Side-chain changes in a minibinder against dihydrodipicolinate synthase

The starting design is a 70-residue minibinder with two helices, and it lies against bacterial dihydrodipicolinate synthase mainly through the second.

Target: MNVEGVILPVTTPYDASSGEIAPVHFRDNLRAWRGTGVHGFVVAGSTGESPLLDEHEIVQLVEWARDVVGPEQVLIAGTGAESTRATIRATRAVAEAGADAVLVRAPAYYRPRMDGETLRVHFEALADASPIPIILYNIPQFVPVEIAPGLLAEVGSHPNIAGIKDSSGDLKVLGALLDAAPAGCRVLVGSGALLYAALETGAAGGIIAMGCIAPRQSVEVYEGFRAGAVGKAGAVQGKITPLHTKIVRDLGVAGVKYALDALGYFGGEPRPPLRPLDDRGRTRVREELAGAGLLSGEDRG

Starting design: NKVFEKLFEEFEETFEKLEENIEEFEEAVDDGDEEEAEKKAKYIIVYIWLLPNLIRMMERAVEWELEKAQ

Structure prediction before any mutation:
């Protein structure tokens, strides 16, 4: 599998009265995103609130997404769990539901025991047992267990490990992963602020929450880079970078979901224990959307 | 058509890798290299699982194209 381009880690909408996942809103959001030129989707990633979902809910999200997402766009599911057994079971379940690949974080609860050998054994066991390709997920801000370049060099030659998403936000870390990645193992950036710079460094693309807010612009950065239109691609990156830094990073899932509401998608509130955005946060989001040219100015109406 | 063609190329490449790993498994057995033989047997099984999934994806691509044509 060649995982590349702009891939959206989509949000999970809930019905306000029942608290259950809202499938009509979820499918409507995907219909809107699928027409923007993006190359694929991750359901139940970090932005999709994976840790707050039951396994059967993740399977349902895959089933609903499969109905809407065509074969031109990769469908990835987040299945990382705290045991090798649970990770394998979730991965097999989403594969049966129609996922094309899985995105898998390291286990973190037993952090002091998650050394390189333990992680190697874990990821190899998963890769041996999975009916679909695996993308490793390095996100030290949420999962304080690093997937180091040396580990990637060891496991990345496995035929069922397709790549790694690096959300560290650090080009030196990304570069080290690129240097360590075996042939066929793709490196994807997880920070939208770094999309253009990551492409220049050799990344295959990005799995970026900023793309949920600015899908066409994110695709424009990617395609502009590939076409050699570096000045234009860099300018678009500069314009949308605050969507990552001021919304995704600073306000989290609640900020992304509110931005989607403001843009005419459906965001809604995150599932507890995450809290909804306050009024100051909502104002901040609208300011950043306007600054990126994504809203009609108040001068216009 | 373009999605089907890319999937078919991936199928061919995966099939070639399966054949290569079968040969390497046989060599490892002949050499008495038990660790390498076990590793290649696992990879053979992985490739065996990947091929049916690629076929399903190709079927999906054909069906999707027919729906677009109507």
């Amino acid at each position: 599998m060649n995982v590349e381009g702009v891939i959206l880690p989509v949000t999970t909408p809930y019905d306000a009265s029942s608290g259950e996942i809202a499938p009509v809103h979820f499918r409507d959001n995907l219909r809107a995103w699928r027409g923007t030129g993006v190359h694929g989707f991750v359901v139940a990633g970090s932005t999709g609130e994976s840790p707050l979902l039951d396994e059967h809910e993740i399977v349902q999200l895959v089933e609903w997404a499969r109905d809407v997402v065509g074969p031109e766009q990769v469908l990835i599911a987040g299945t990382g769990a705290e045991s090798t057994r649970a990770t394998i079971r979730a991965t097999r379940a989403v594969a049966e539901a129609g996922a094309d690949a899985v995105l898998v974080r390291a286990p973190a609860y037993y952090r002091p025991r998650m050394d390189g050998e333990t992680l190697r054994v874990h990821f190899e066991a998963l890769a041996d047992a999975s009916p679909i390709p695996i993308i490793l997920y390095n996100i030290p801000q949420f999962v304080p267990v690093e997937i180091a370049p040396g580990l990637l060099a060891e496991v990345g030659s496995h035929p069922n490990i397709a790549g790694i998403k690096d959300s560290s936000g650090d080009l030196k870390v990304l570069g080290a992963l690129l240097d360590a990645a075996p042939a066929g193992c793709r490196v994807l950036v997880g920070s939208g602020a770094l999309l253009y710079a990551a492409l220049e460094t050799g990344a295959a693309g990005g799995i970026i929450a900023m793309g949920c807010i600015a899908p066409r612009q994110s695709v424009e950065v990617y395609e502009g880079f590939r076409a050699g239109a570096v000045g234009k691609a860099g300018a678009v990156q500069g314009k949308i970078t605050p969507l990552h830094t001021k919304i995704v990073r600073d306000l989290g899932v609640a900020g992304v979901k509110y931005a989607l509401d403001a843009l005419g998608y459906f965001g809604g509130e995150p599932r507890p224990p995450l809290r909804p955005l306050d009024d100051r946060g909502r104002t901040r989001v609208r300011e950043e959307l306007a600054g990126a040219g994504l809203l009609s100015g108040e001068d216009r109406g | 058509n373009k999605v089907f063609e890319k999937l078919f190329e991936e199928f061919e490449e995966t099939f070639e890798k399966l054949e290569e790993n079968i040969e390497e498994f046989e060599e490892a057995v002949d050499d008495g290299d038990e660790e390498e033989a076990e590793k290649k047997a696992k990879y053979i099984i992985v490739y065996i699982w990947l091929l049916p999934n690629l076929i399903r994806m190709m079927e999906r691509a054909v069906e999707w194209e027919l729906e677009k044509a109507q």

On helix 2, the binder's Y43, V46 and Y47 gather around the target's H158–N160 loop, and W49 rests on target P131. Farther along, binder R60 pairs with target D100, while A61 and W64 meet target P71. Helix 1 contributes V3, against target P71 and E72, and E10, hydrogen-bonded to the backbone of target M1. All structures and outcomes here are computed predictions, and none has been measured experimentally.

1. The first mutant is Y43L/L50A. In the starting design, Y43 lies against target H158 and P159, and L50 grazes P131–P133 and N160. The mutant scores below the start and is dropped. It has no reliable pose. Both replacements shrink a side chain, so lost packing is plausible, but their effects cannot be separated.

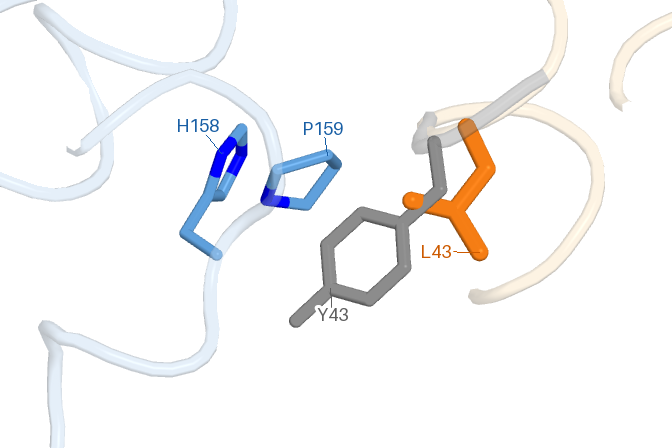
Y43L beside target H158 and P159, with the old side chain gray, the new one orange and target residues blue. The close-ups each come from a single predicted structure, whose polar contacts are dashed; the text goes by what most predictions agree on, which may be fewer bonds.

2. V3A/N53L alters a valine resting on target P71 and E72 and an asparagine that only brushes P131 and I132. It ranks higher and becomes the current lead. A3 keeps only E72, while L53 settles on I132 and P133. Binder M57 also reaches target M1, though V46 loses D128, A61 loosens from P71 and W64 loses V69. Leucine probably suits the nonpolar patch better than an amide does, but V3A may contribute.

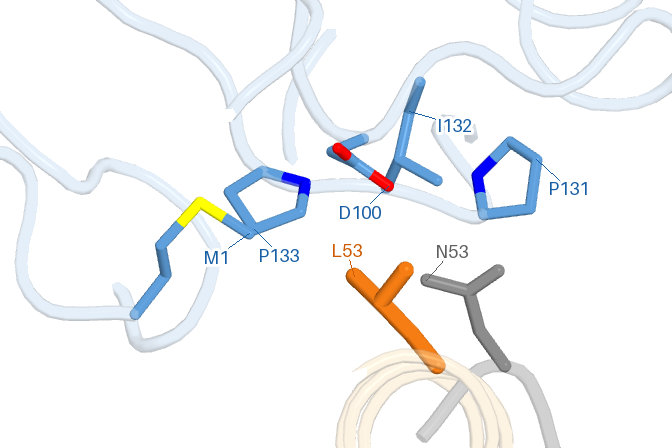
N53L with target M1, D100 and P131–P133.

3. Next comes Y47M/E65D. Y47 leans on target P159, and E65 sits near the like charge of target E72. The pair scores far below the current lead and is discarded. No dependable pose emerges. Aromatic rings stack well on proline, which methionine may fail to reproduce; aspartate, meanwhile, retains the negative charge.

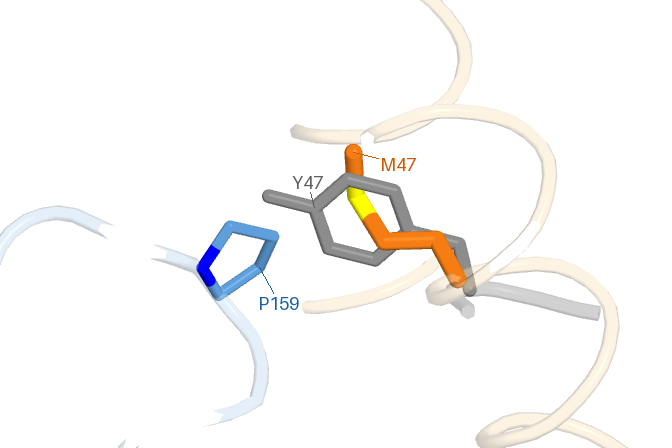
Y47M next to target P159.

4. A61V enlarges an alanine that now only skims target P71. This mutant ranks higher and is carried forward. V61 packs against the proline, and binder E10 trades its hydrogen bond to the M1 backbone for one to target N2. With a single replacement, the gain belongs to valine, whose extra methyl groups likely close a small gap.

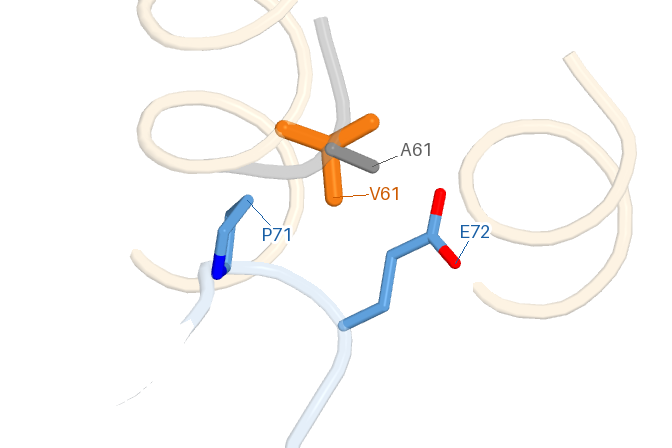
A61V near target P71 and E72.

5. In E10L/V46A, the original glutamate touches target M1 and hydrogen-bonds to N2, and the valine sits on P159 and N160. The result ranks much lower, and neither replacement is kept. The binder cannot be placed with confidence. Leucine's side chain cannot form hydrogen bonds and alanine offers less packing surface, so either could be responsible.

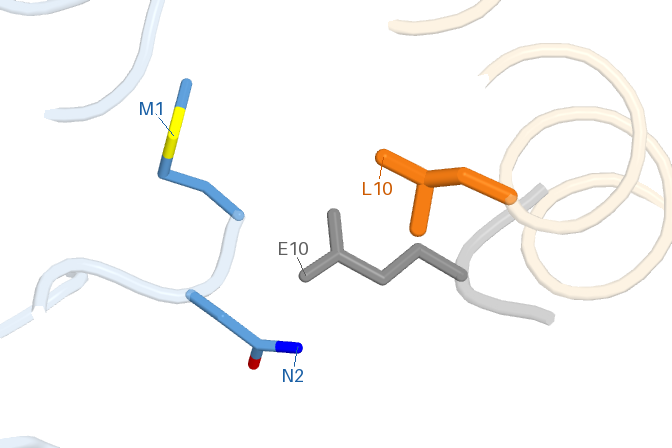
E10L alongside target M1 and N2.

6. W49Y/M57N changes the tryptophan covering target A129–P131 and the methionine touching target M1. It scores well below the current lead, which stands. The pose is uncertain, but a smaller ring may cover less of the loop, and asparagine is probably a poor partner for methionine.

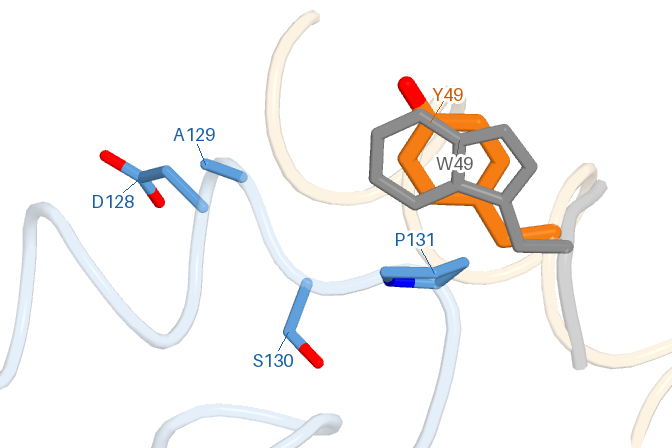
W49Y with target D128–P131.

7. V46L adds one carbon to the side chain nestled against target P159 and N160. The mutant ranks far lower and is set aside. It yields no trustworthy pose. Since nothing else changes, the position appears sensitive to shape: leucine reaches farther and branches later than valine, and may crowd the loop.

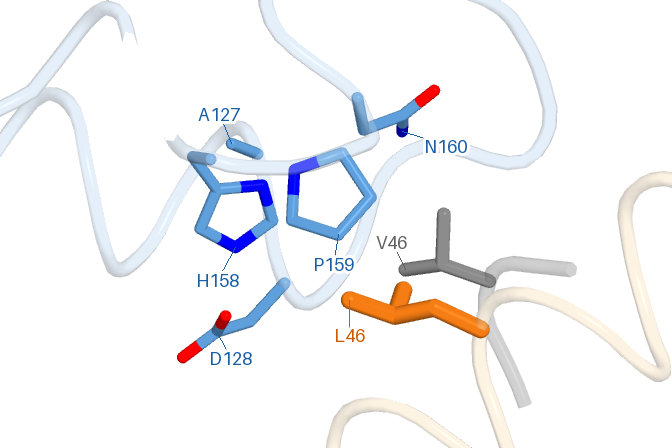
V46L amid target A127, D128 and H158–N160.

8. E19M/P52Q replaces a residue in each helix, neither in steady contact with the target. It scores above the current lead and takes its place. The new side chains make no steady contact either, although binder E10 regains its bond to the backbone of target M1. The contacts explain little here. Removing a proline may regularize helix 2, but E19M cannot be excluded as the cause.

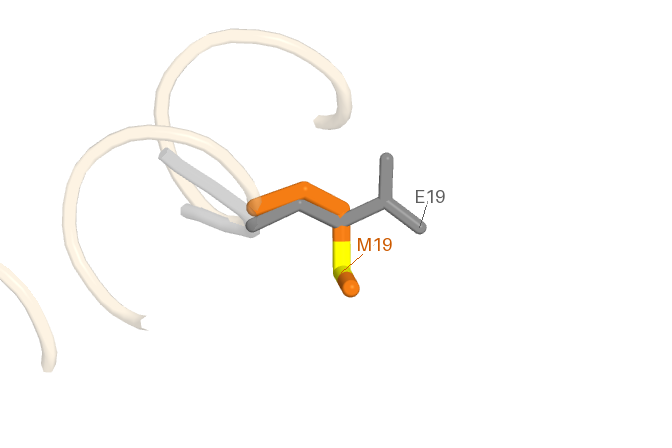
E19M, with no target residue near enough to draw.

9. The replacements in L53R/R56K involve a leucine that now spans target M1, D100, I132 and P133, and an arginine that grazes I132. The mutant ranks lower and is not retained. R53 holds only I132 and P133, and K56 has no steady partner. Elsewhere, binder K6 loses a salt bridge to target E4, and binder E65 nears the like-charged E72. Arginine gains no salt bridge with D100, so it seems to give up leucine's fit for little return.

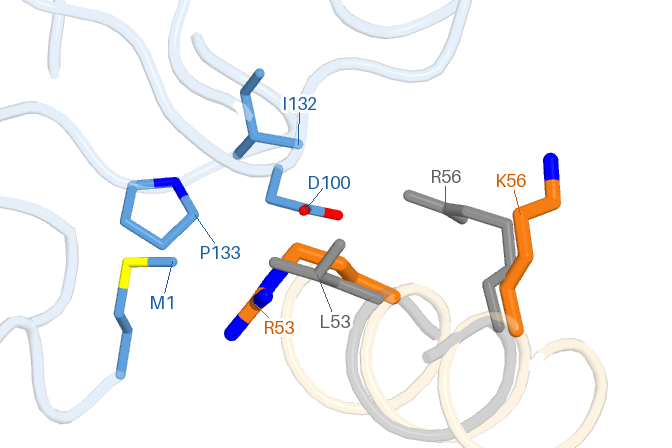
L53R and R56K with target M1, D100, I132 and P133.

10. V46T/L50H puts polar groups where valine meets target P159 and N160 and leucine meets P133. It scores about level with the current lead, which stays in place. T46 keeps both contacts, and H50 keeps P133 while adding a hydrogen bond to N160. Threonine is shaped much like valine, which may explain why it is tolerated where leucine is not. The new bond brings no evident net gain.

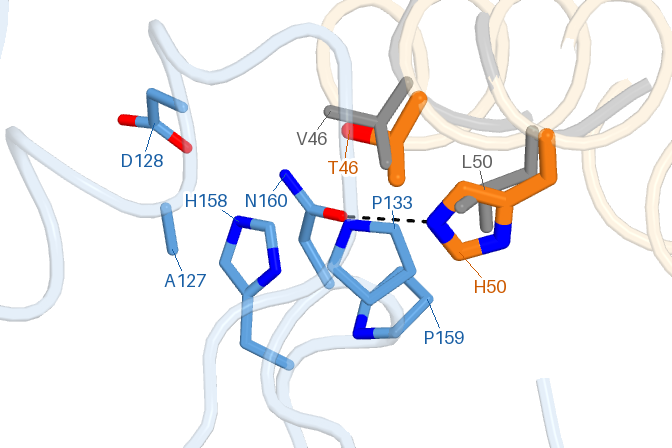
V46T and L50H with target A127, D128, P133 and H158–N160.

11. With M57F/W64M, the residues at issue are the methionine on target M1 and the tryptophan on P71. This pair ranks much lower and is dropped. F57 touches M1 and D100, and M64 still meets P71, as R60 now does. However, L53 loses I132 and V61 loses P71. A rigid ring at 57 or reduced bulk at 64 may shift the helix enough to disturb those neighbours.

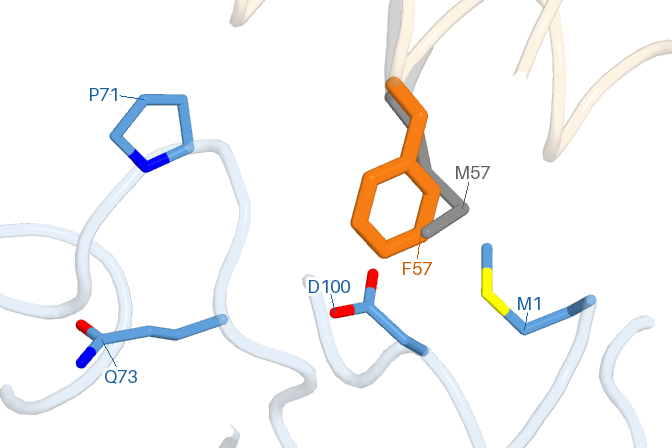
M57F near target M1, P71, Q73 and D100.

12. L53N/E59M restores asparagine where leucine lies among target M1, D100, I132 and P133, and changes a glutamate with no steady target contact. It scores below the current lead and goes no further. N53 hydrogen-bonds to the D100 backbone but gives up the packing, while M59 finds no partner. One polar bond apparently does not repay the lost nonpolar contact, though E59M could also matter.

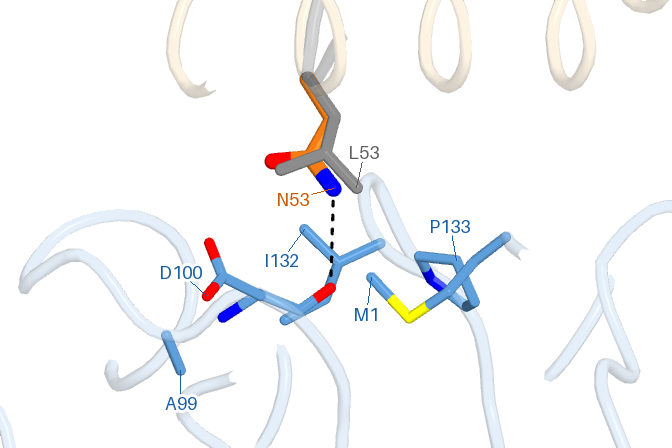
L53N with target M1, A99, D100, I132 and P133.

13. W49K/R60D changes the tryptophan on target A129–P131 and the arginine that pairs with D100 while lying against the like-charged R66. The mutant falls far lower in rank and is discarded. K49 only skims the loop. D60 touches P71 but forms no salt bridge, even with R66, and binder L53 loses D100. Lost aromatic coverage and an acid placed near D100 are both plausible costs.

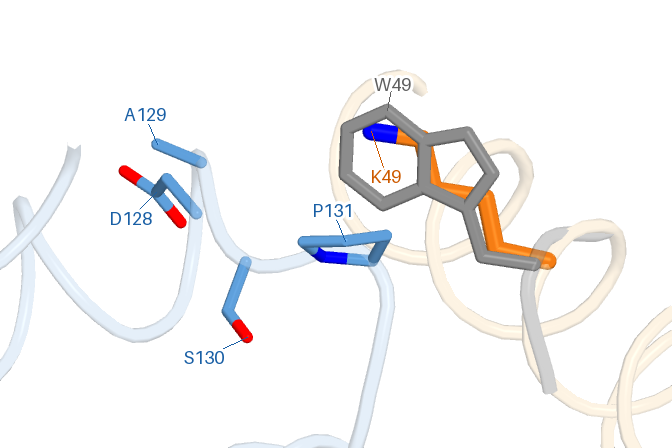
W49K beside target D128–P131.

14. R56I/R60M makes two arginines nonpolar, one brushing target I132 and the other lying against R66 and paired with D100. It scores far below the current lead and is not adopted. No convincing pose is found. Methionine would relieve repulsion from R66 but forfeit the salt bridge, which may matter more; R56I could share the blame.

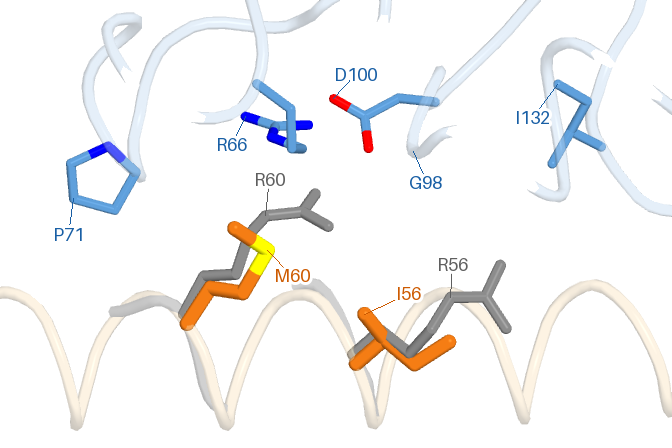
R56I and R60M, overlaid on the earlier design's pose, with target R66, P71, G98, D100 and I132.

The best design overall is mutant 8, carrying V3A/E19M/P52Q/N53L/A61V. It ranks far higher than the start, and its interface is confidently predicted.

Final design: NKAFEKLFEEFEETFEKLMENIEEFEEAVDDGDEEEAEKKAKYIIVYIWLLQLLIRMMERVVEWELEKAQ

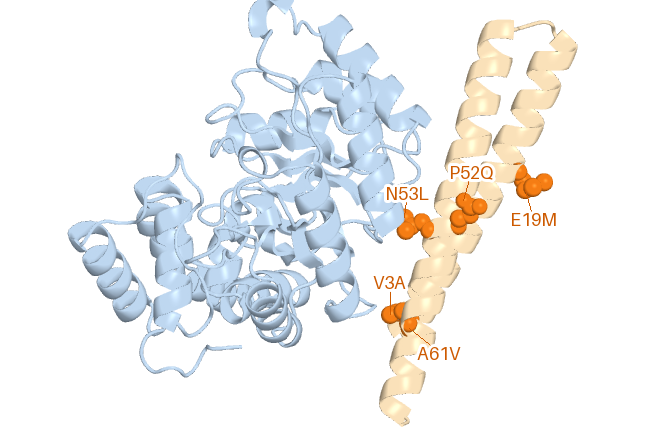
The whole final complex, with the target pale blue, the binder pale orange and side chains that differ from the start as orange spheres.

The predictions favor a binder that covers this target's proline-containing loops with closely fitted nonpolar side chains. The clearest evidence is for valine over alanine at binder position 61, against target P71, and for a compact, branched residue at 46, against P159 and N160, where threonine appears tolerable and leucine should be avoided.

The other preferences are inferred from paired replacements. They favor leucine over asparagine or arginine at 53, facing target I132 and P133, and methionine at 57, facing M1. The binder's aromatics are best kept: Y43 and Y47 on target P159, W49 on A129–P131 and W64 on P71. Among polar contacts, the predictions favor retaining binder R60 for target D100 and E10 for the target's N-terminus; salt bridges from binder K6 to E4 and K42 to D128 are also modelled but never directly tested. Avoid trading broad packing for a lone hydrogen bond, and be wary of proline in the middle of the binding helix.